Shaping a minibinder against a Micromonospora I36 peptidase inhibitor

The starting design is a helical minibinder of 70 residues that rests mainly on its second and fourth helices. Its target is a Micromonospora protein of peptidase inhibitor family I36, possibly a single domain of it. Every structure and binding outcome here comes from computation, with nothing measured.

Target sequence: MITVSVIGAAPAHAESSSKLDGNSFANQARAGKLSERQAETLQEKVDAYLQKTGGKQISLNEIEIDNGVLKVAVPGEAHPRDFVNAPTSVALASRCLDGQYNGWFCAFRSTGFSGDTLEWYNCGTYNMPWTGYGSWRNNQTRGTVAKFINASGGVIYSTPGAYSSSTSYNWTPVYKVKPC

Starting binder: QRERELLEEYQRRADKLYEKYMRRHGSKMSPAQQAFFADEYAENRANPESAAAFATEESFEAMYDKVMAR

Backbone model:
Amino acid sequence: MITVSVIGAAPAHAESSSKLDGNSFANQARAGKLSERQAETLQEKVDAYLQKTGGKQISLNEIEIDNGVLKVAVPGEAHPRDFVNAPTSVALASRCLDGQYNGWFCAFRSTGFSGDTLEWYNCGTYNMPWTGYGSWRNNQTRGTVAKFINASGGVIYSTPGAYSSSTSYNWTPVYKVKPC
Amino acid sequence: QRERELLEEYQRRADKLYEKYMRRHGSKMSPAQQAFFADEYAENRANPESAAAFATEESFEAMYDKVMAR
């Protein structure tokens, strides 16, 4: 008698979606109730980042880049959404929340921990594509220092050890970030 | 009043630099590179904290370098 209910509880769907079924991202835009212009503008930003980084789009607004994730905010919104799990929420991601030691380093395009966000978990040296003032949070293992590197390969800034943050930092001279 | 006038002055300088860099380098950039360059220009132009620092040739050169770098 009973239809298995909600079968819609099939958790595997998330992995199927992330394997780039072309239509799954349109579903995410609808779930987020984006207007046609919002979705179009968001995709234009994502496409520009894909071309710049050589990364792989893994959701409507997320790009997997070597050992990190770039999350793109809908233009005009302060934080990138999680279109997969909470498509109408604009809250800052838990990886980048204040006062944590969760292993992540978060770089923000804009000041005040806002805008497009790069999230790195592994040690390495990663490109910083932005210019102008942004922000960062060092949620890495306690005491971990990140280093910012200029065009010539020189270290021009070492963060305080984790947990630490800056609401305003000029990305212009920073060509690479080494979280650890 | 004075802050607004300074911001508008920096924005005008940035607009002239943007036009210069698009004339000088536009044909060297793919459509996606131009879009990224335009997005960086627009974001920095709109942010009062960035406007003064961004309205320089040094900053536009860094922006172009980053757009063209992989």
């Amino acid at each position: 008698m009973i239809t298995v209910s909600v079968i819609g509880a099939a958790p595997a769907h998330a992995e199927s979606s992330s394997k780039l079924d072309g239509n799954s991202f349109a579903n995410q835009a609808r779930a987020g109730k984006l207007s046609e212009r919002q979705a179009e503008t968001l995709q234009e930003k994502v496409d520009a980042y894909l071309q710049k980084t050589g990364g792989k789009q893994i959701s409507l607004n997320e790009i997997e880049i070597d050992n990190g994730v770039l999350k793109v905010a809908v233009p005009g919104e302060a934080h990138p959404r999680d279109f997969v799990n909470a498509p109408t929420s604009v809250a800052l991601a838990s990886r980048c929340l204040d006062g944590q030691y969760n292993g992540w380093f978060c770089a923000f395009r804009s000041t005040g921990f806002s805008g497009d966000t790069l999230e790195w978990y592994n040690c390495g040296t990663y490109n910083m594509p932005w210019t102008g003032y942004g922000s960062w949070r060092n949620n890495q293992t306690r005491g971990t220092v990140a280093k910012f590197i200029n065009a010539s390969g020189g270290v021009i800034y070492s963060t305080p050890g984790a947990y630490s943050s800056s609401t305003s930092y000029n990305w212009t001279p920073v060509y690479k970030v080494k979280p650890c | 009043q004075r802050e607004r006038e300074l911001l508008e002055e920096y924005q005008r300088r940035a607009d002239k630099l943007y036009e210069k860099y698009m004339r000088r380098h536009g044909s060297k950039m793919s459509p996606a590179q131009q879009a990224f360059f335009a997005d960086e220009y627009a974001e920095n132009r709109a942010n009062p904290e960035s406007a003064a620092a961004f309205a320089t040739e040094e900053s536009f050169e860094a922006m172009y370098d980053k757009v063209m770098a992989r």

The binder's helix 2 runs from a target helix bearing Y49 and K52 to the target loops around R109 and T131. Helix 3 meets the target's T111 and Y133, and helix 4 lies by its Y175. Each mutant is built on the current lead, initially this design, and compared with it. Replaced residues always belong to the binder.

1. What do F36→E and S59→Q do together? F36 lies against the target's Y49, K52 and P129, while S59 only grazes its T172. The mutant comes out far behind in the prediction, with no reliable binding pose. There are no new contacts to read, but a charge is probably a poor substitute for a ring on this largely nonpolar patch.

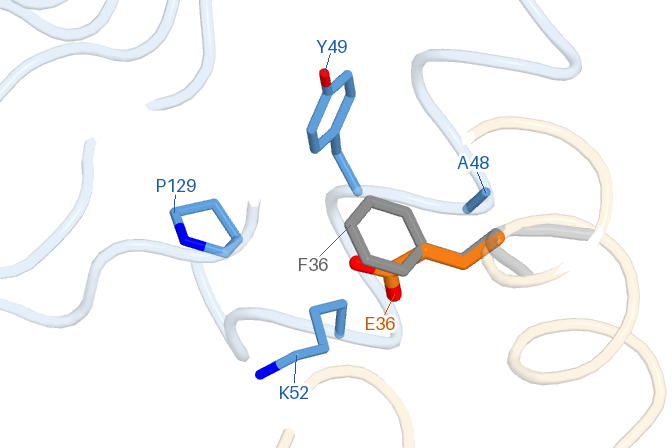
F36→E overlaid on the earlier pose near target A48, Y49, K52 and P129, with the old side chain gray, the new one orange and target residues blue. In every panel, a dashed line is a polar contact in that particular model; the text goes by what most predictions agree on, which may be fewer bonds.

2. How does the binder take E43→S with K66→M? E43 leans on the target's R109 and hydrogen-bonds to S110. K66 bonds to the target backbone at W130, W171, T172 and V174. In the prediction this pair finishes far behind, and the pose shifts. S43 bonds to R109, but M66 merely rests on Y175. Methionine has no ammonium group to offer backbone oxygens, which likely costs the binder an anchor.

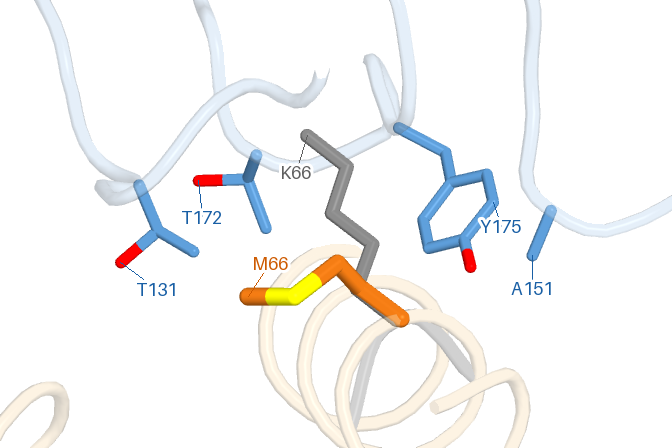
K66→M, with the old binder overlaid on the new pose, near target T131, A151, T172 and Y175.

3. What about F36→L and E43→Q? F36 covers the target's Y49, K52 and P129, and E43 meets R109 and S110. This mutant comes out ahead in the prediction and becomes the current lead. L36 trades P129 for A48, and Q43 adds a hydrogen bond to the R109 backbone. The binder's D39 gains a salt bridge to R109, though its E49 lets go of T111. Leucine may fit the target helix more snugly, but neither replacement can claim the gain alone.

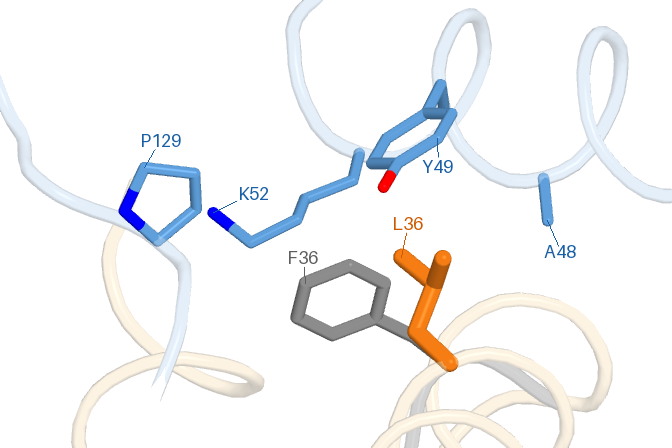
F36→L beside target A48, Y49, K52 and P129.

4. Where do S50→V and A62→S take the design? S50 sits against the target's Y133, and A62 against T172. The prediction puts the mutant far behind. V50 still meets Y133, and S62 adds a bond to the T172 backbone and contact with Y175, while the binder's D39 loses a backbone hydrogen bond with R109. These modest changes do not readily explain so large a drop.

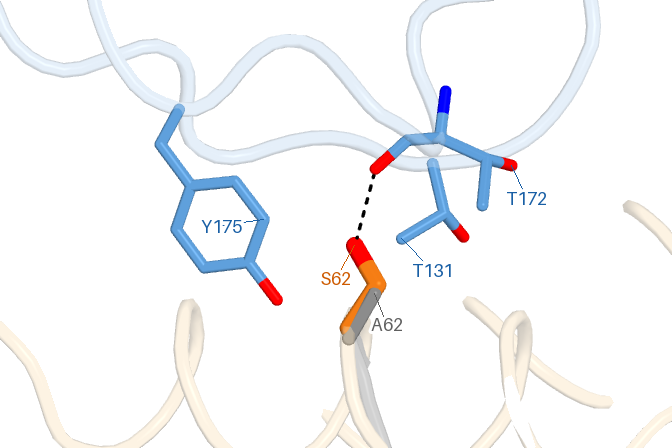
A62→S beside target T131, T172 and Y175.

5. What follows from E40→V and A69→L? E40 forms a salt bridge with the target's R109, lies on W130 and hydrogen-bonds to T131, including its backbone. A69 bonds to K52 through its own backbone. The result is far behind in the prediction. L69 keeps that bond, but V40 hardly reaches R109, P129 or T131. A short nonpolar side chain cannot maintain glutamate's polar network, the likelier source of the loss.

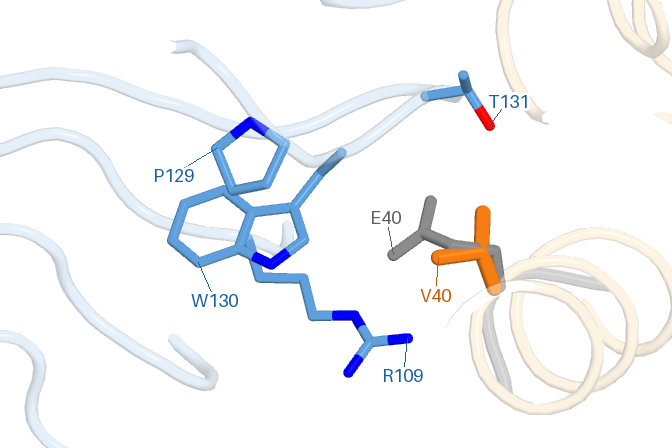
E40→V beside target R109, P129, W130 and T131.

6. How does E40→Q fare alongside V67→E? E40 links the target's R109 and T131, whereas V67 just brushes K52. This mutant lands far behind the current lead in the prediction. Q40 retains the T131 bonds and W130 contact but has no charge for the salt bridge. E67 makes a backbone bond to K52, and the binder's D65 leaves Y175. The missing charge may matter, though so may the disturbance in helix 4.

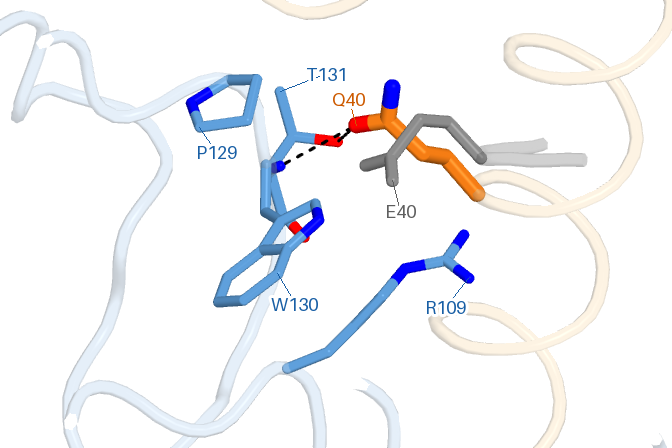
E40→Q beside target R109, P129, W130 and T131.

7. What happens with K66→W and V67→D? K66 bonds to the target backbone around W130 and T172, and V67 has only a glancing contact with K52. Predicted binding falls far behind, and no dependable pose emerges. A bulky indole presumably cannot stand in for a slender, charged lysine, although D67 could contribute too.

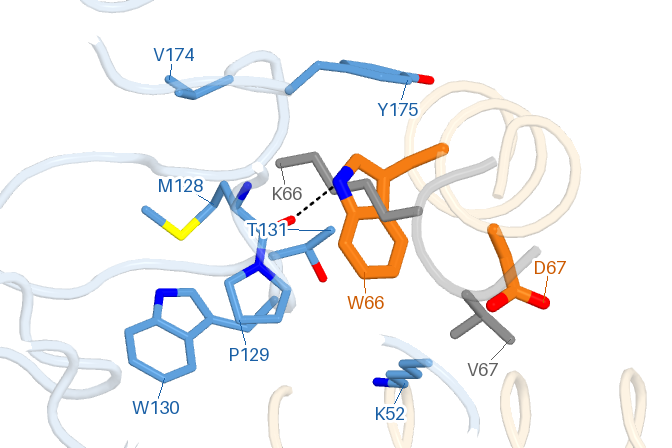
K66→W and V67→D among target K52, M128, P129, W130, T131, V174 and Y175.

8. Does pairing Q43→E with A69→R change anything? Q43 bonds to the target's S110 and R109 backbone, and the backbone of A69 bonds to K52. The mutant comes out about level in the prediction, so the current lead stays. E43 gives up the R109 backbone bond, and the binder's D39 loses its salt bridge. Meanwhile R69 reaches Y175 and the binder's N44 bonds to R109. Gains and losses may cancel, or these contacts may count for little.

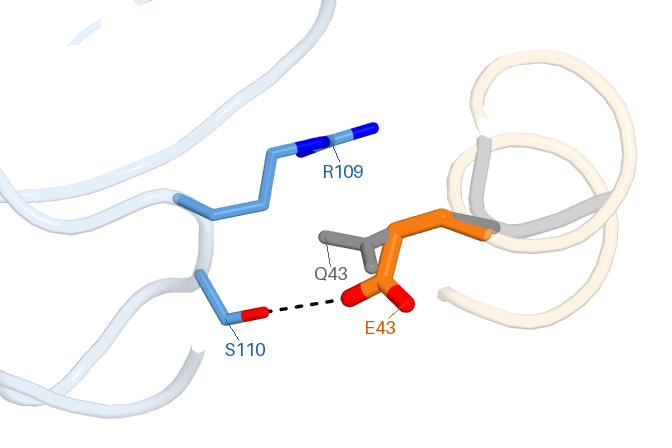
Q43→E beside target R109 and S110.

9. What comes of A62→H and R70→H? A62 touches the target's T172, while R70 skims K52 and N127. The pair trails far behind in the prediction. H62 adds a hydrogen bond to Y175 and H70 remains peripheral, but the binder's A32 and L36 lose contact with A48 and Y49, respectively. A larger residue at 62 may nudge the whole binder, spoiling distant packing.

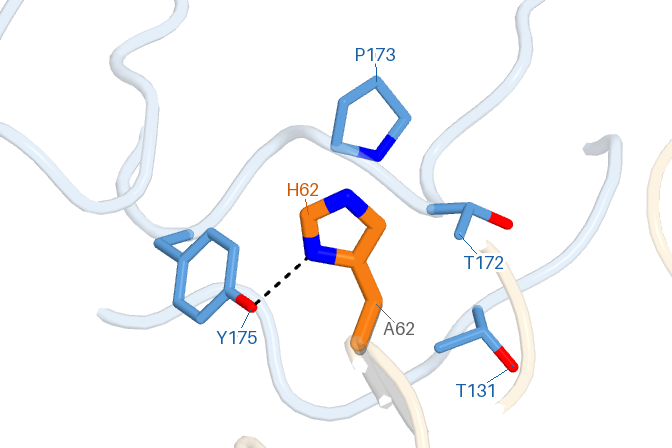
A62→H beside target T131, T172, P173 and Y175.

10. What is the effect of E40→K with N44→T? Both original residues hydrogen-bond to the target's T131, and E40 also pairs with R109. The prediction leaves this mutant far behind, without a credible pose. Lysine would put a positive charge beside R109, and threonine may be too short to keep the bond N44 makes.

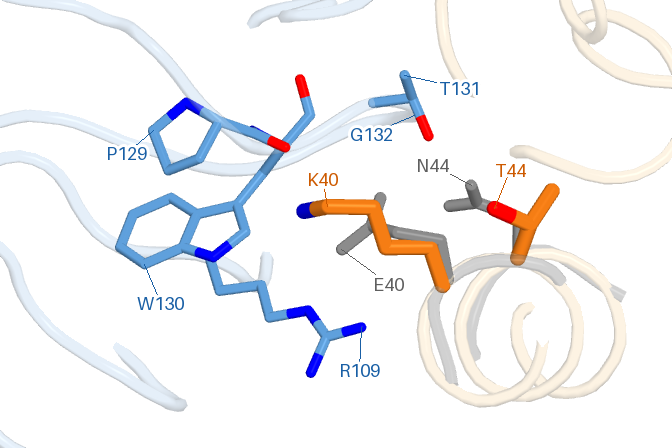
E40→K and N44→T overlaid on the earlier pose near target R109, P129, W130, T131 and G132.

11. How do E40→D and A62→E compare with the current lead? E40 engages the target's R109, W130 and T131, and A62 rests on T172. They come out far behind in the prediction. D40 preserves the salt bridge and T131 bonds but loses W130. E62 stays on T172, while the binder's D65 parts from Y175. Position 40 may need glutamate's length as well as its charge, or position 62 may need to stay small.

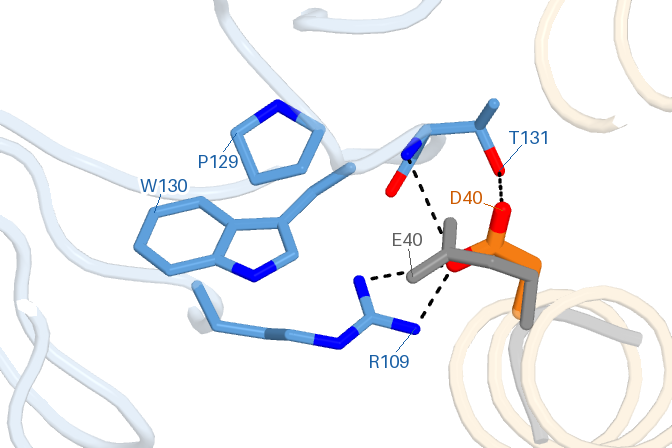
E40→D beside target R109, P129, W130 and T131.

12. What do L36→V and S59→N bring? L36 spans the target's A48, Y49 and K52, and S59 lightly touches T131 and T172. The mutant ends up far behind in the prediction. N59 stays marginal, V36 keeps only K52, and the binder's A32 slips off A48. Valine is nonpolar but seems too short to cover this patch.

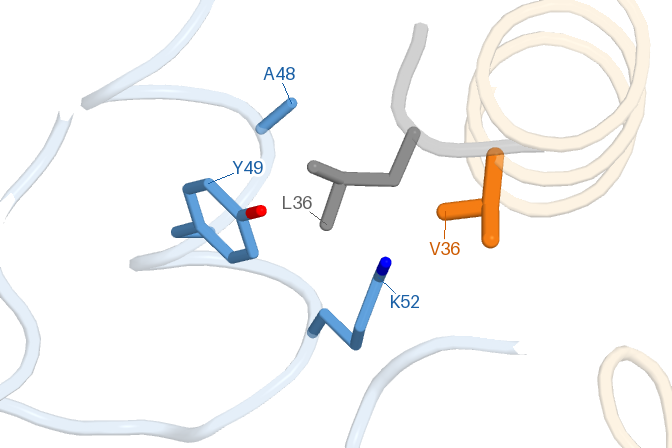
L36→V beside target A48, Y49 and K52.

13. And L36→T with Q43→M? L36 lies along the target helix, and Q43 hydrogen-bonds to the target's R109 backbone and S110. In the prediction, the combination comes out far behind. M43 still leans on R109 but forms neither bond. T36, like valine, retains only K52, again suggesting that a short, branched side chain lacks the reach needed here.

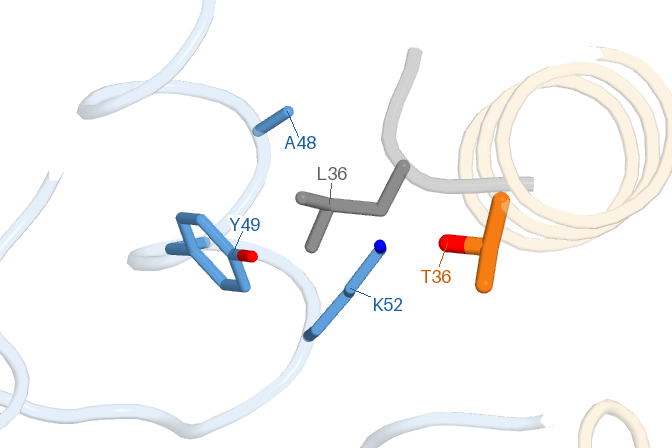
L36→T beside target A48, Y49 and K52.

14. What about A35→I with R70→P? A35 scarcely meets the target's A48, and R70 only brushes K52 and N127. The prediction places this mutant ahead, making it the current lead. I35 settles against E44 and A48, and the backbone of P70 bonds to N127. The binder's N44 gains a bond to R109, while D39 loses its R109 salt bridge and Q43 its S110 bond. Broader packing on the target helix plausibly helps, though proline may share the credit.

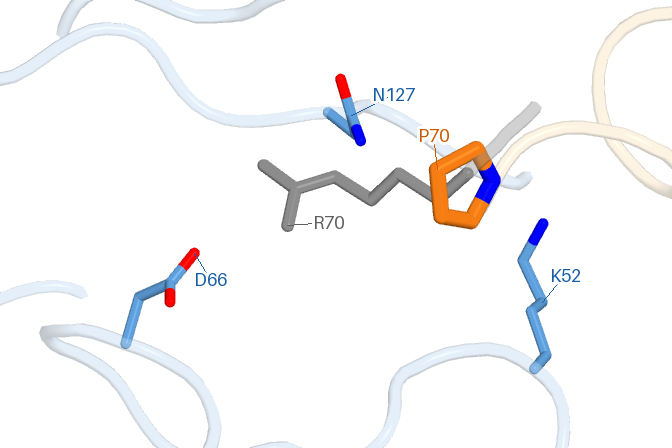
R70→P beside target K52, D66 and N127.

15. Do F54→M and S59→A make a difference? F54 has no lasting target contact, and S59 grazes the target's T172. The mutant runs about even in the prediction, and the current lead is kept. M54 also stays clear of the target and A59 remains at the fringe, which probably explains the tolerance.

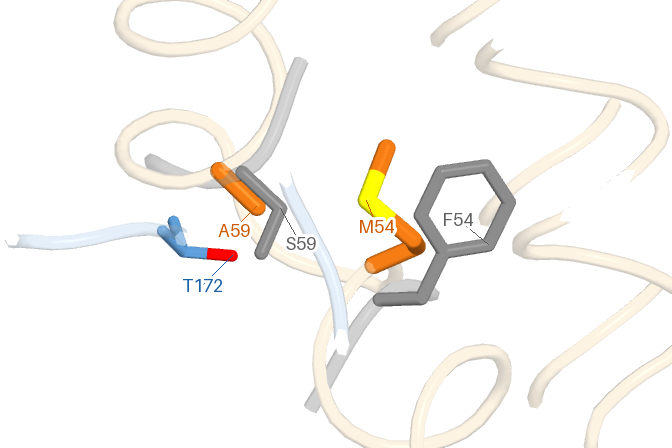
S59→A and F54→M, with target T172.

The best design overall is mutant 14, carrying A35→I, F36→L, E43→Q and R70→P. It comes out far ahead of the start in the prediction, with a confidently modelled interface.

Final binder: QRERELLEEYQRRADKLYEKYMRRHGSKMSPAQQILFADEYAQNRANPESAAAFATEESFEAMYDKVMAP

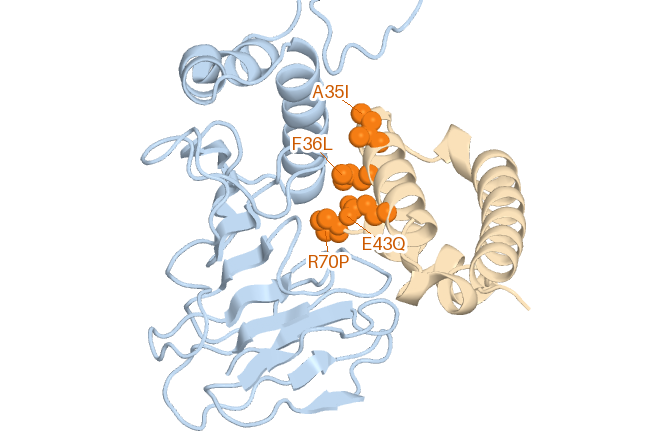
The final complex, with the target pale blue, the binder pale orange and side chains that differ from the start as orange spheres.

What does this target want from a binder? Replacements came in pairs, so single-position preferences are inferences. The predictions favor nonpolar coverage of the target helix around A48 and Y49, supplied by the binder's A32, I35 and L36. Short or charged residues at 36 are best avoided.

They also favor keeping glutamate at binder position 40, linking the target's R109 and T131 with support from N44, and lysine at 66, bonding to the target's exposed backbone. Every mutant altering E40 or K66 falls far behind in the prediction, as does every one enlarging A62. Glutamine or glutamate appears acceptable at 43, and proline at 70. Above all, the predictions favor extending packing while preserving these polar anchors, since an extra hydrogen bond alone does not ensure a better result.